# Tuning a nanobody against a plasmid stabilization protein

The target was a plasmid stabilization protein from Campylobacterales.

Target sequence: MQIVRSRGYLLDLQEIMEYIAKDSLEQAFKFEMDLDSKINKLDYMPYKCRKSIYFDDKNIRDLIFKGYVVTYRIESDKIMVIAIIKYRNYREES

Starting nanobody: EVQLVESGGGVVQPGGSLRLSCAASGFTFSNSYMYWYRQAAGIERELIAFISSFGIILYVDSVKGRFTISRDNSENTMYLQMNSLRAEDTGLYYCAAGVKQSSSGKYETYWGQGTLVTVSS

The predicted pose of the binder on its target:
């Protein structure tokens, strides 16, 4: 099963990494490397993560990572990684 | 075996430009995270530019707007275009790669030998 990262996810990630890089560029790239490793394991058990709180659809899941939430959609031939947001915003509108 | 070979260093006047190259072999380049570090005499090596396998690019503030990192996955090569060079940019520039190990899934960092950049009037 292929894992595809959307344009929206990559733009979100860029903003988060720029925020982290204000303290340390090294911490920013380590964040992406560690996150990428977690995302690349999603094809093993794609329904393991919780159902997304934003969507009434069992195929949309939320992966929690280091205070962030990664939302992805399980499709017949791929996993589409849609967005990443700060955890505190996870319980708020957008 | 993983190899990273830097080139393009040299002597240039302040305000000048240089383009560094990092030729990579022994791993799947398109899946790697790539970095430029530099080291001035008596100072710890510092990360100055980063480009992920997904094309996310970050710079340290001191080079932002003057340096441009890029990669060409068809040539297995990373570049650093350095414009508006200053004396403080003098140092040894290293290419580095974060390469995912197929056996463990963990990323390991590999280093080139460095290429010298001297900015002097």

The site was mostly helical. It combined a nonpolar surface (target L10, L13, M17, L25, F29 and M33) with polar Q14, basic R5 and acidic residues including E32 and D36. Numbering runs sequentially along each chain and follows no antibody scheme.

All structures and binding effects here were computed, and none was checked by experiment. Each mutant was built from and compared with the working design, the best sequence up to that point.

## Y35->F

In CDR1, Y35->F removed the hydroxyl from a ring that rested on target F29. The edit was predicted to be beneficial and entered the working design. F35 kept the contact, although binder Y33 lost its hydrogen bond to target D36. A plain aromatic ring probably suited this nonpolar spot, since burying an unpaired hydroxyl is costly.

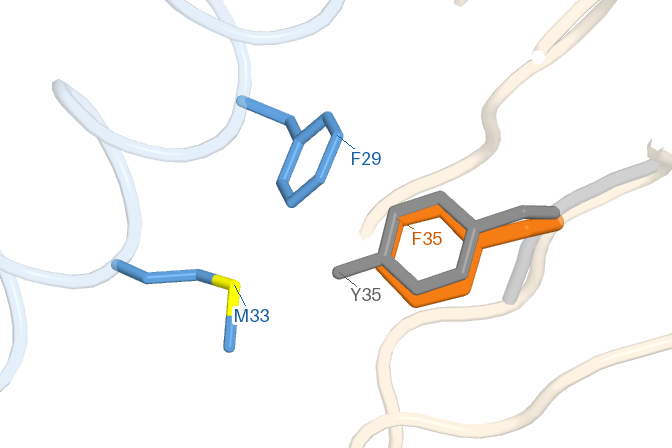
Y35->F beside target F29 and M33, with the old side chain gray, the new one orange and target residues blue. Dashes in these pictures mark polar contacts in a single prediction; some don't hold up in repeat predictions, and the text doesn't count them.

## I56->K

The edit I56->K put a charge in CDR2, where isoleucine lay against target L13, Q14 and M17. Predicted affinity fell, so I56 stayed. Lysine hydrogen-bonded to target Q14 and the L10 backbone but no longer touched L13. Those bonds apparently did not repay the cost of bringing a charge onto a largely nonpolar patch.

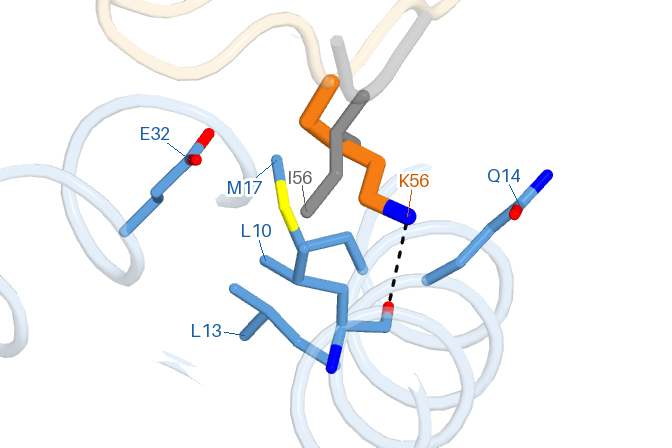
I56->K with target L10, L13, Q14, M17 and E32.

## F35->Y/F50->R

F35->Y/F50->R changed two rings that touched target F29, with F50 of CDR2 also reaching target M17. The pair was predicted to be neutral and was not kept. Both new residues met F29, and R50 traded the M17 contact for a salt bridge to target E32. Binder Y33 gained a hydrogen bond to target D36 while binder Y107 lost its own, so gains and losses may have cancelled.

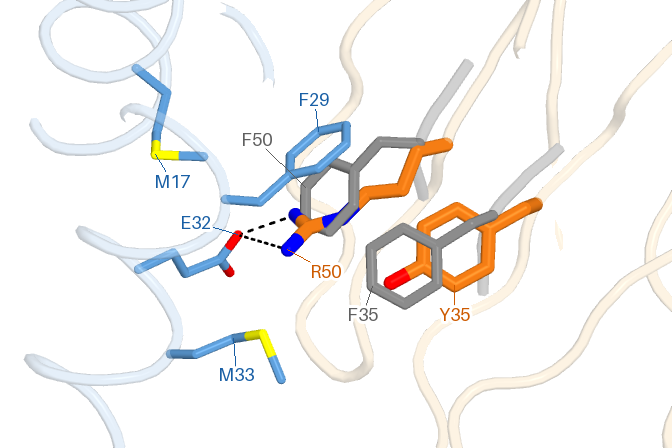
F35->Y/F50->R near target M17, F29, E32 and M33.

## F54->H

In CDR2, F54->H replaced a phenyl ring lying against target R5, L10 and D36. The mutant outperformed the working design in silico and took its place. Histidine stayed against R5 and hydrogen-bonded to both R5 and D36, while binder Y33 settled onto D36 and regained its hydrogen bond. A polar ring plausibly matched these charged neighbours better.

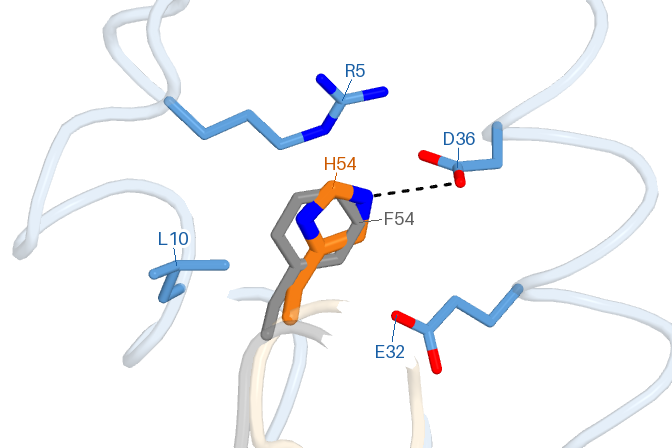
F54->H among target R5, L10, E32 and D36.

## F35->Y

On its own, F35->Y returned the hydroxyl to the ring facing target F29. This mutant scored below the working design, and F35 was retained. Tyrosine still met F29, but binder Y33 no longer rested against target D36. The result agreed with the earlier comparison, suggesting that the hydroxyl was a burden here.

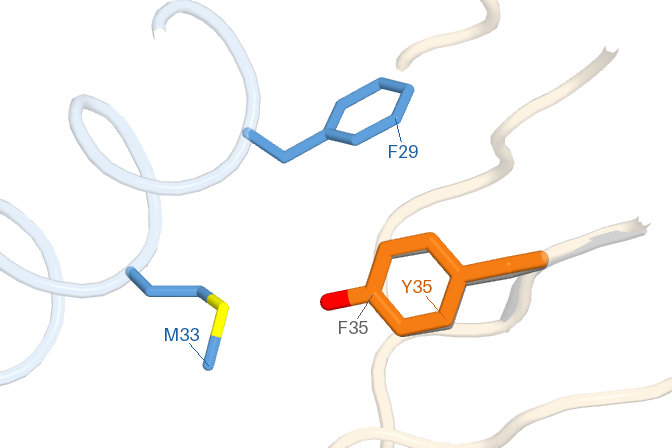
F35->Y next to target F29 and M33.

## H54->D

H54->D placed an acid where histidine hydrogen-bonded to target R5 and D36. The edit was predicted to be deleterious and was dropped. Aspartate formed a salt bridge with R5 and touched target L10, but it also sat close to target E32 and D36. Repulsion from those acids probably outweighed the attraction: a salt bridge has to be judged along with its surroundings.

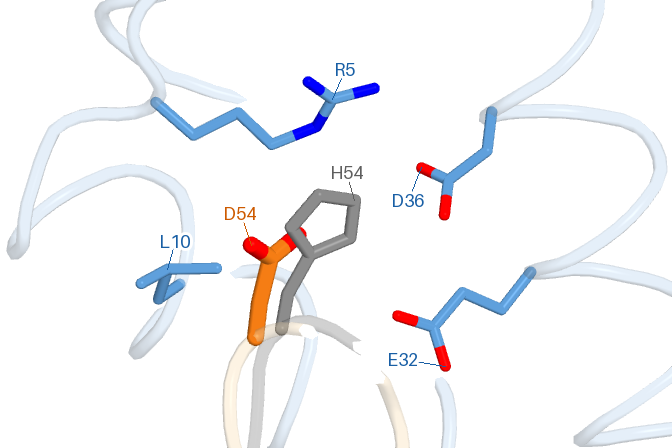
H54->D with target R5, L10, E32 and D36.

## H54->E

A longer acid, H54->E, replaced the same partner of target R5 and D36. Predicted affinity fell, leaving H54 in place. Glutamate lay against target R5 and L10 without a salt bridge or the histidine's hydrogen bonds. It seemingly brought negative charge into an acidic area for little return.

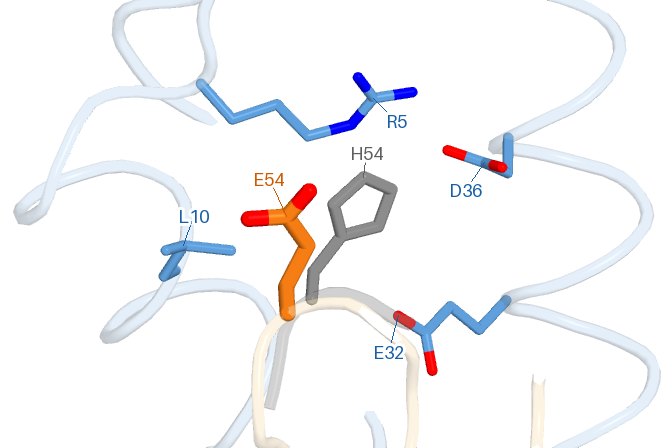
H54->E amid target R5, L10, E32 and D36.

## I57->T/Y59->W

I57->T/Y59->W altered CDR2, where the I57 backbone hydrogen-bonded to target Q14 and Y59 only grazed target L25. The pair underperformed in silico and was set aside. T57 kept the backbone bond, W59 remained peripheral, and binder Y33 eased away from target D36. These small shifts did not clearly explain the result, and neither edit could be singled out.

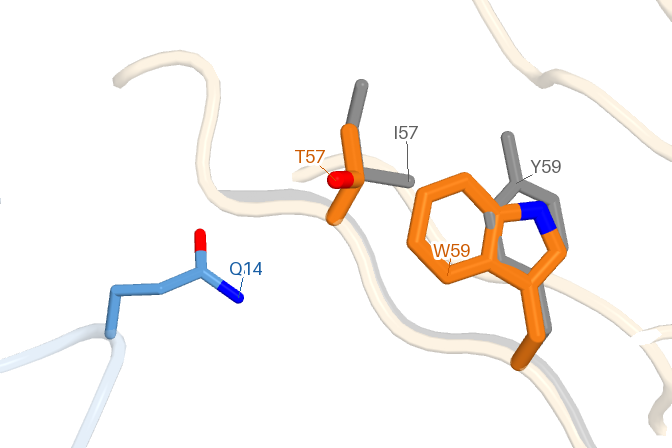
I57->T/Y59->W shown with target Q14.

## S52->F

S52->F swapped a small CDR2 residue, hydrogen-bonded to target E32, for a bulky ring. The modelled interface deteriorated sharply, and serine stayed. Phenylalanine pressed against target E32 and D36 with no hydrogen bond to offer. Binder Y33 lost its hold on D36, and framework L47 left target F29. The ring probably crowded its neighbours while shielding the acids from water.

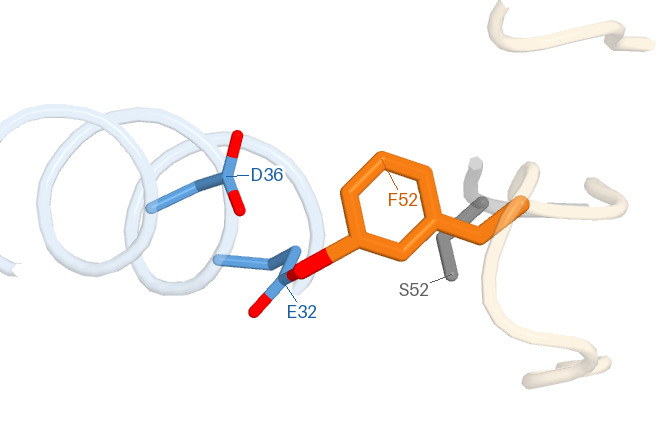
S52->F beside target E32 and D36.

## F35->R/S52->K

F35->R/S52->K put positive charges in place of the ring on target F29 and the serine bonded to target E32. The mutant scored far below the working design and was discarded. R35 still touched F29 and K52 formed a salt bridge with target D36, but binder H54 lost its hydrogen bonds to target R5 and D36. Disruption of that network, a charge against F29, or both could have been responsible.

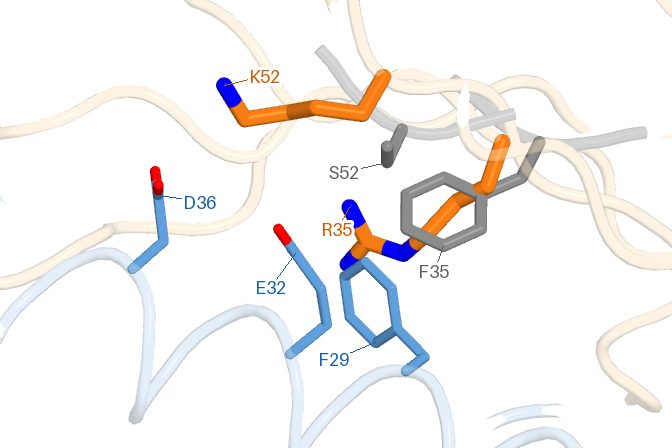
F35->R/S52->K with target F29, E32 and D36.

## I57->N

I57->N gave a polar side chain to the residue whose backbone bonded to target Q14. Predicted affinity was essentially unchanged, and the working design kept I57. Asparagine made the same bond, consistent with a main-chain contact that did not require a hydrophobic side chain.

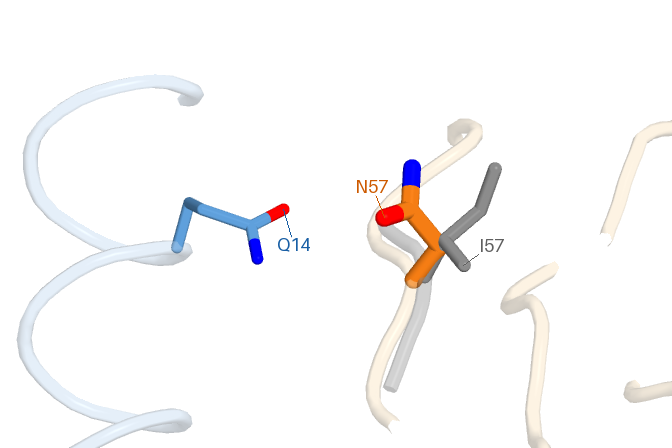
I57->N near target Q14.

## G98->A

In CDR3, G98->A added a methyl group to a residue with no persistent target contact. Predicted affinity rose, and A98 was carried forward. Alanine reached target M33, while binder L47 lost touch with target E26. The methyl may have filled a small gap or made the loop less flexible.

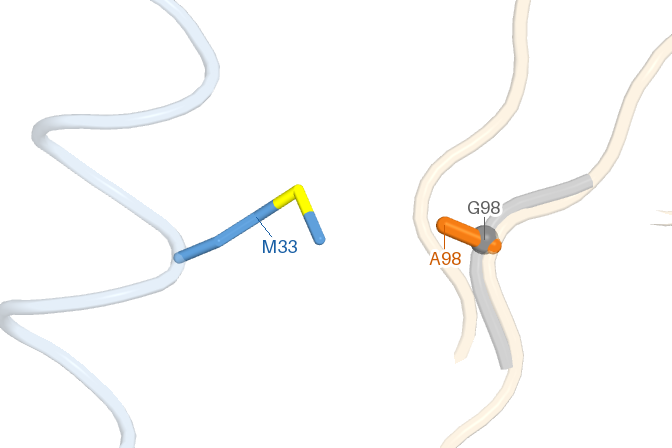
G98->A beside target M33.

## F50->I

F50->I exchanged the ring spanning target M17 and F29 for a branched aliphatic chain. The mutant underperformed in silico, so F50 remained. Isoleucine touched target L25 and F29 but not M17. Hydrophobicity alone apparently could not replace the reach and flat face of the ring.

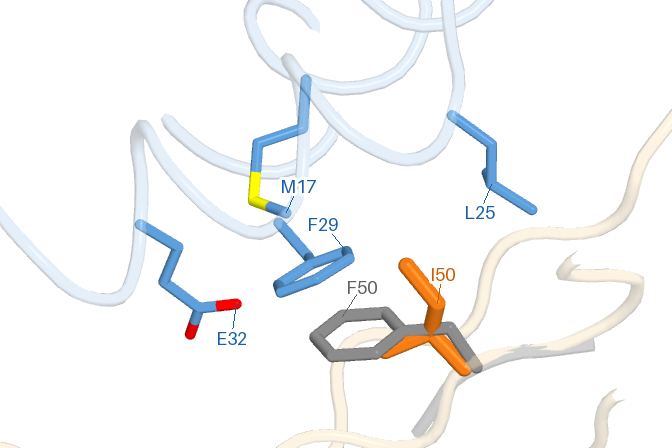
F50->I with target M17, L25, F29 and E32.

## F50->V

F50->V put a still smaller residue in place of the ring on target M17 and F29. This edit was predicted to be strongly deleterious and was not adopted. Valine also met target L25 and F29 while missing M17, and binder L58 lost contact with target A21. The trend from phenylalanine through isoleucine to valine suggested an increasingly underfilled space.

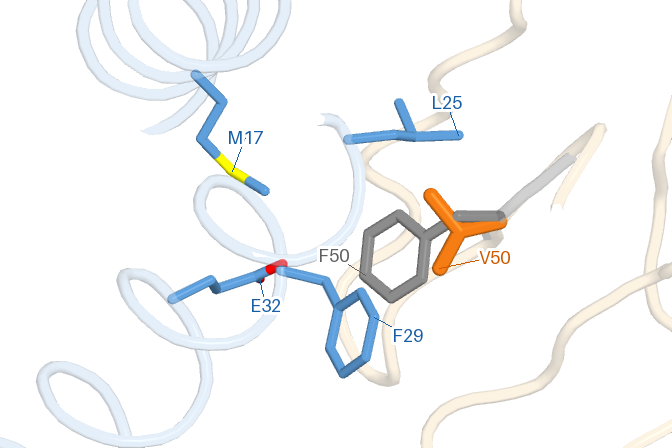
F50->V among target M17, L25, F29 and E32.

## I57->G

I57->G removed the side chain from the residue bonded through its backbone to target Q14. The modelled interface deteriorated, and I57 was kept. The backbone bond disappeared, as did the contacts of binder I56 with target E32 and binder A98 with target M33. Since asparagine had been tolerated, glycine's flexibility was the likely problem.

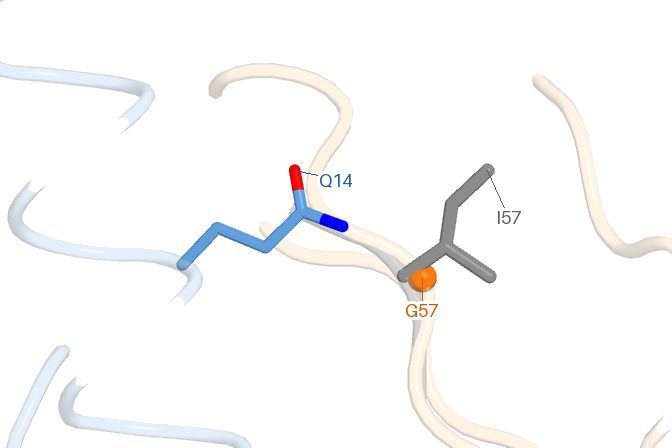
I57->G shown with target Q14.

## F35->Y/F50->K

F35->Y/F50->K changed the rings flanking target F29, of which F50 also touched target M17. Predicted affinity fell steeply, and both phenylalanines stayed. Both new residues met F29 and K50 formed a salt bridge with target E32, but it missed M17, and binder A98 left target M33. Lysine may have mimicked a ring less well than arginine's flat end did, although the working design had also changed since that mutant.

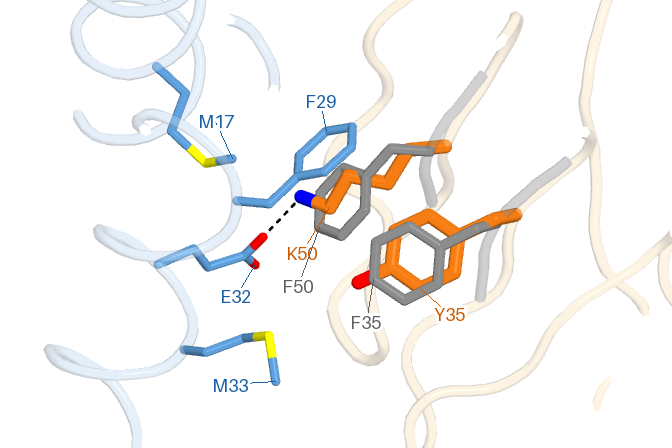
F35->Y/F50->K near target M17, F29, E32 and M33.

## F35->N/S52->R

F35->N/S52->R shrank the residue on target F29 and enlarged the one hydrogen-bonded to target E32. The pair underperformed by a wide margin in silico and was dropped. N35 still touched F29 and R52 formed a salt bridge with E32, but binder H54 lost its hydrogen bonds to target R5 and D36. Crowding at position 52 was again plausible, though the loss of the ring at 35 may also have mattered.

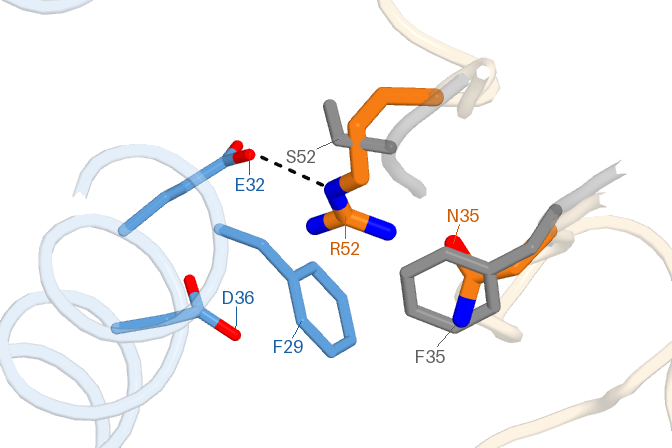
F35->N/S52->R with target F29, E32 and D36.

## S53->P/G55->A

S53->P/G55->A changed CDR2 residues that only brushed target D36 and Q14, respectively. The modelled interface improved, and both edits joined the working design. P53 made no lasting contact, and A55 stayed at the edge of Q14. Elsewhere, binder L58 reached target A28 and framework V60 met target L25, while binder H54 lost its bond to D36 and binder A98 left target M33. Both edits restrict backbone motion and may have settled the loop, but their contributions were not separated.

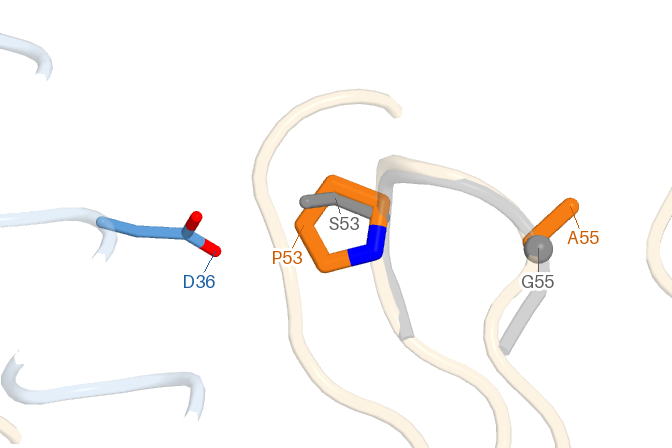
S53->P/G55->A shown with target D36.

## The resulting design

The best design overall carried Y35->F/S53->P/F54->H/G55->A/G98->A. It scored far above the start in silico, and its interface was predicted with confidence.

Final sequence: EVQLVESGGGVVQPGGSLRLSCAASGFTFSNSYMFWYRQAAGIERELIAFISPHAIILYVDSVKGRFTISRDNSENTMYLQMNSLRAEDTGLYYCAAAVKQSSSGKYETYWGQGTLVTVSS

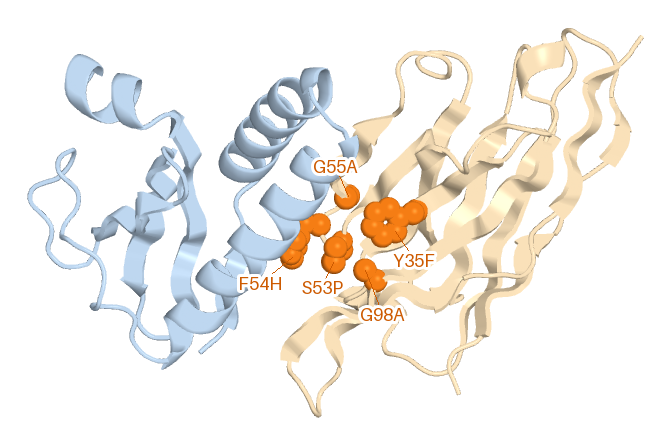
The whole final complex, with the target pale blue, the binder pale orange and side chains that differ from the start as orange spheres.

## What this target wants from a binder

On the nonpolar surface, the predictions favored phenylalanines at binder positions 35 and 50 against target F29, with F50 extending to M17. Binder I56 and L58 covered the stretch from target L10 to A28, framework L47 and V60 met target L25, and binder Y33 and Y107 flanked target M33.

At the charged edge, the models favored uncharged hydrogen-bonding side chains: binder Y33 for target D36, a small S52 for target E32, and H54 for target R5. Binder position 57 held target Q14 through its backbone and accepted isoleucine or asparagine. Alanine at 98 and the P53/A55 pair were also preferred, possibly for their effect on loop shape.

The predictions disfavored tyrosine at binder position 35, smaller aliphatic residues at 50, bulk at 52, acids at 54, lysine at 56 and glycine at 57. No mutant that added a salt bridge scored above its working design, so close fit and well-placed hydrogen bonds appeared to count for more than added charge.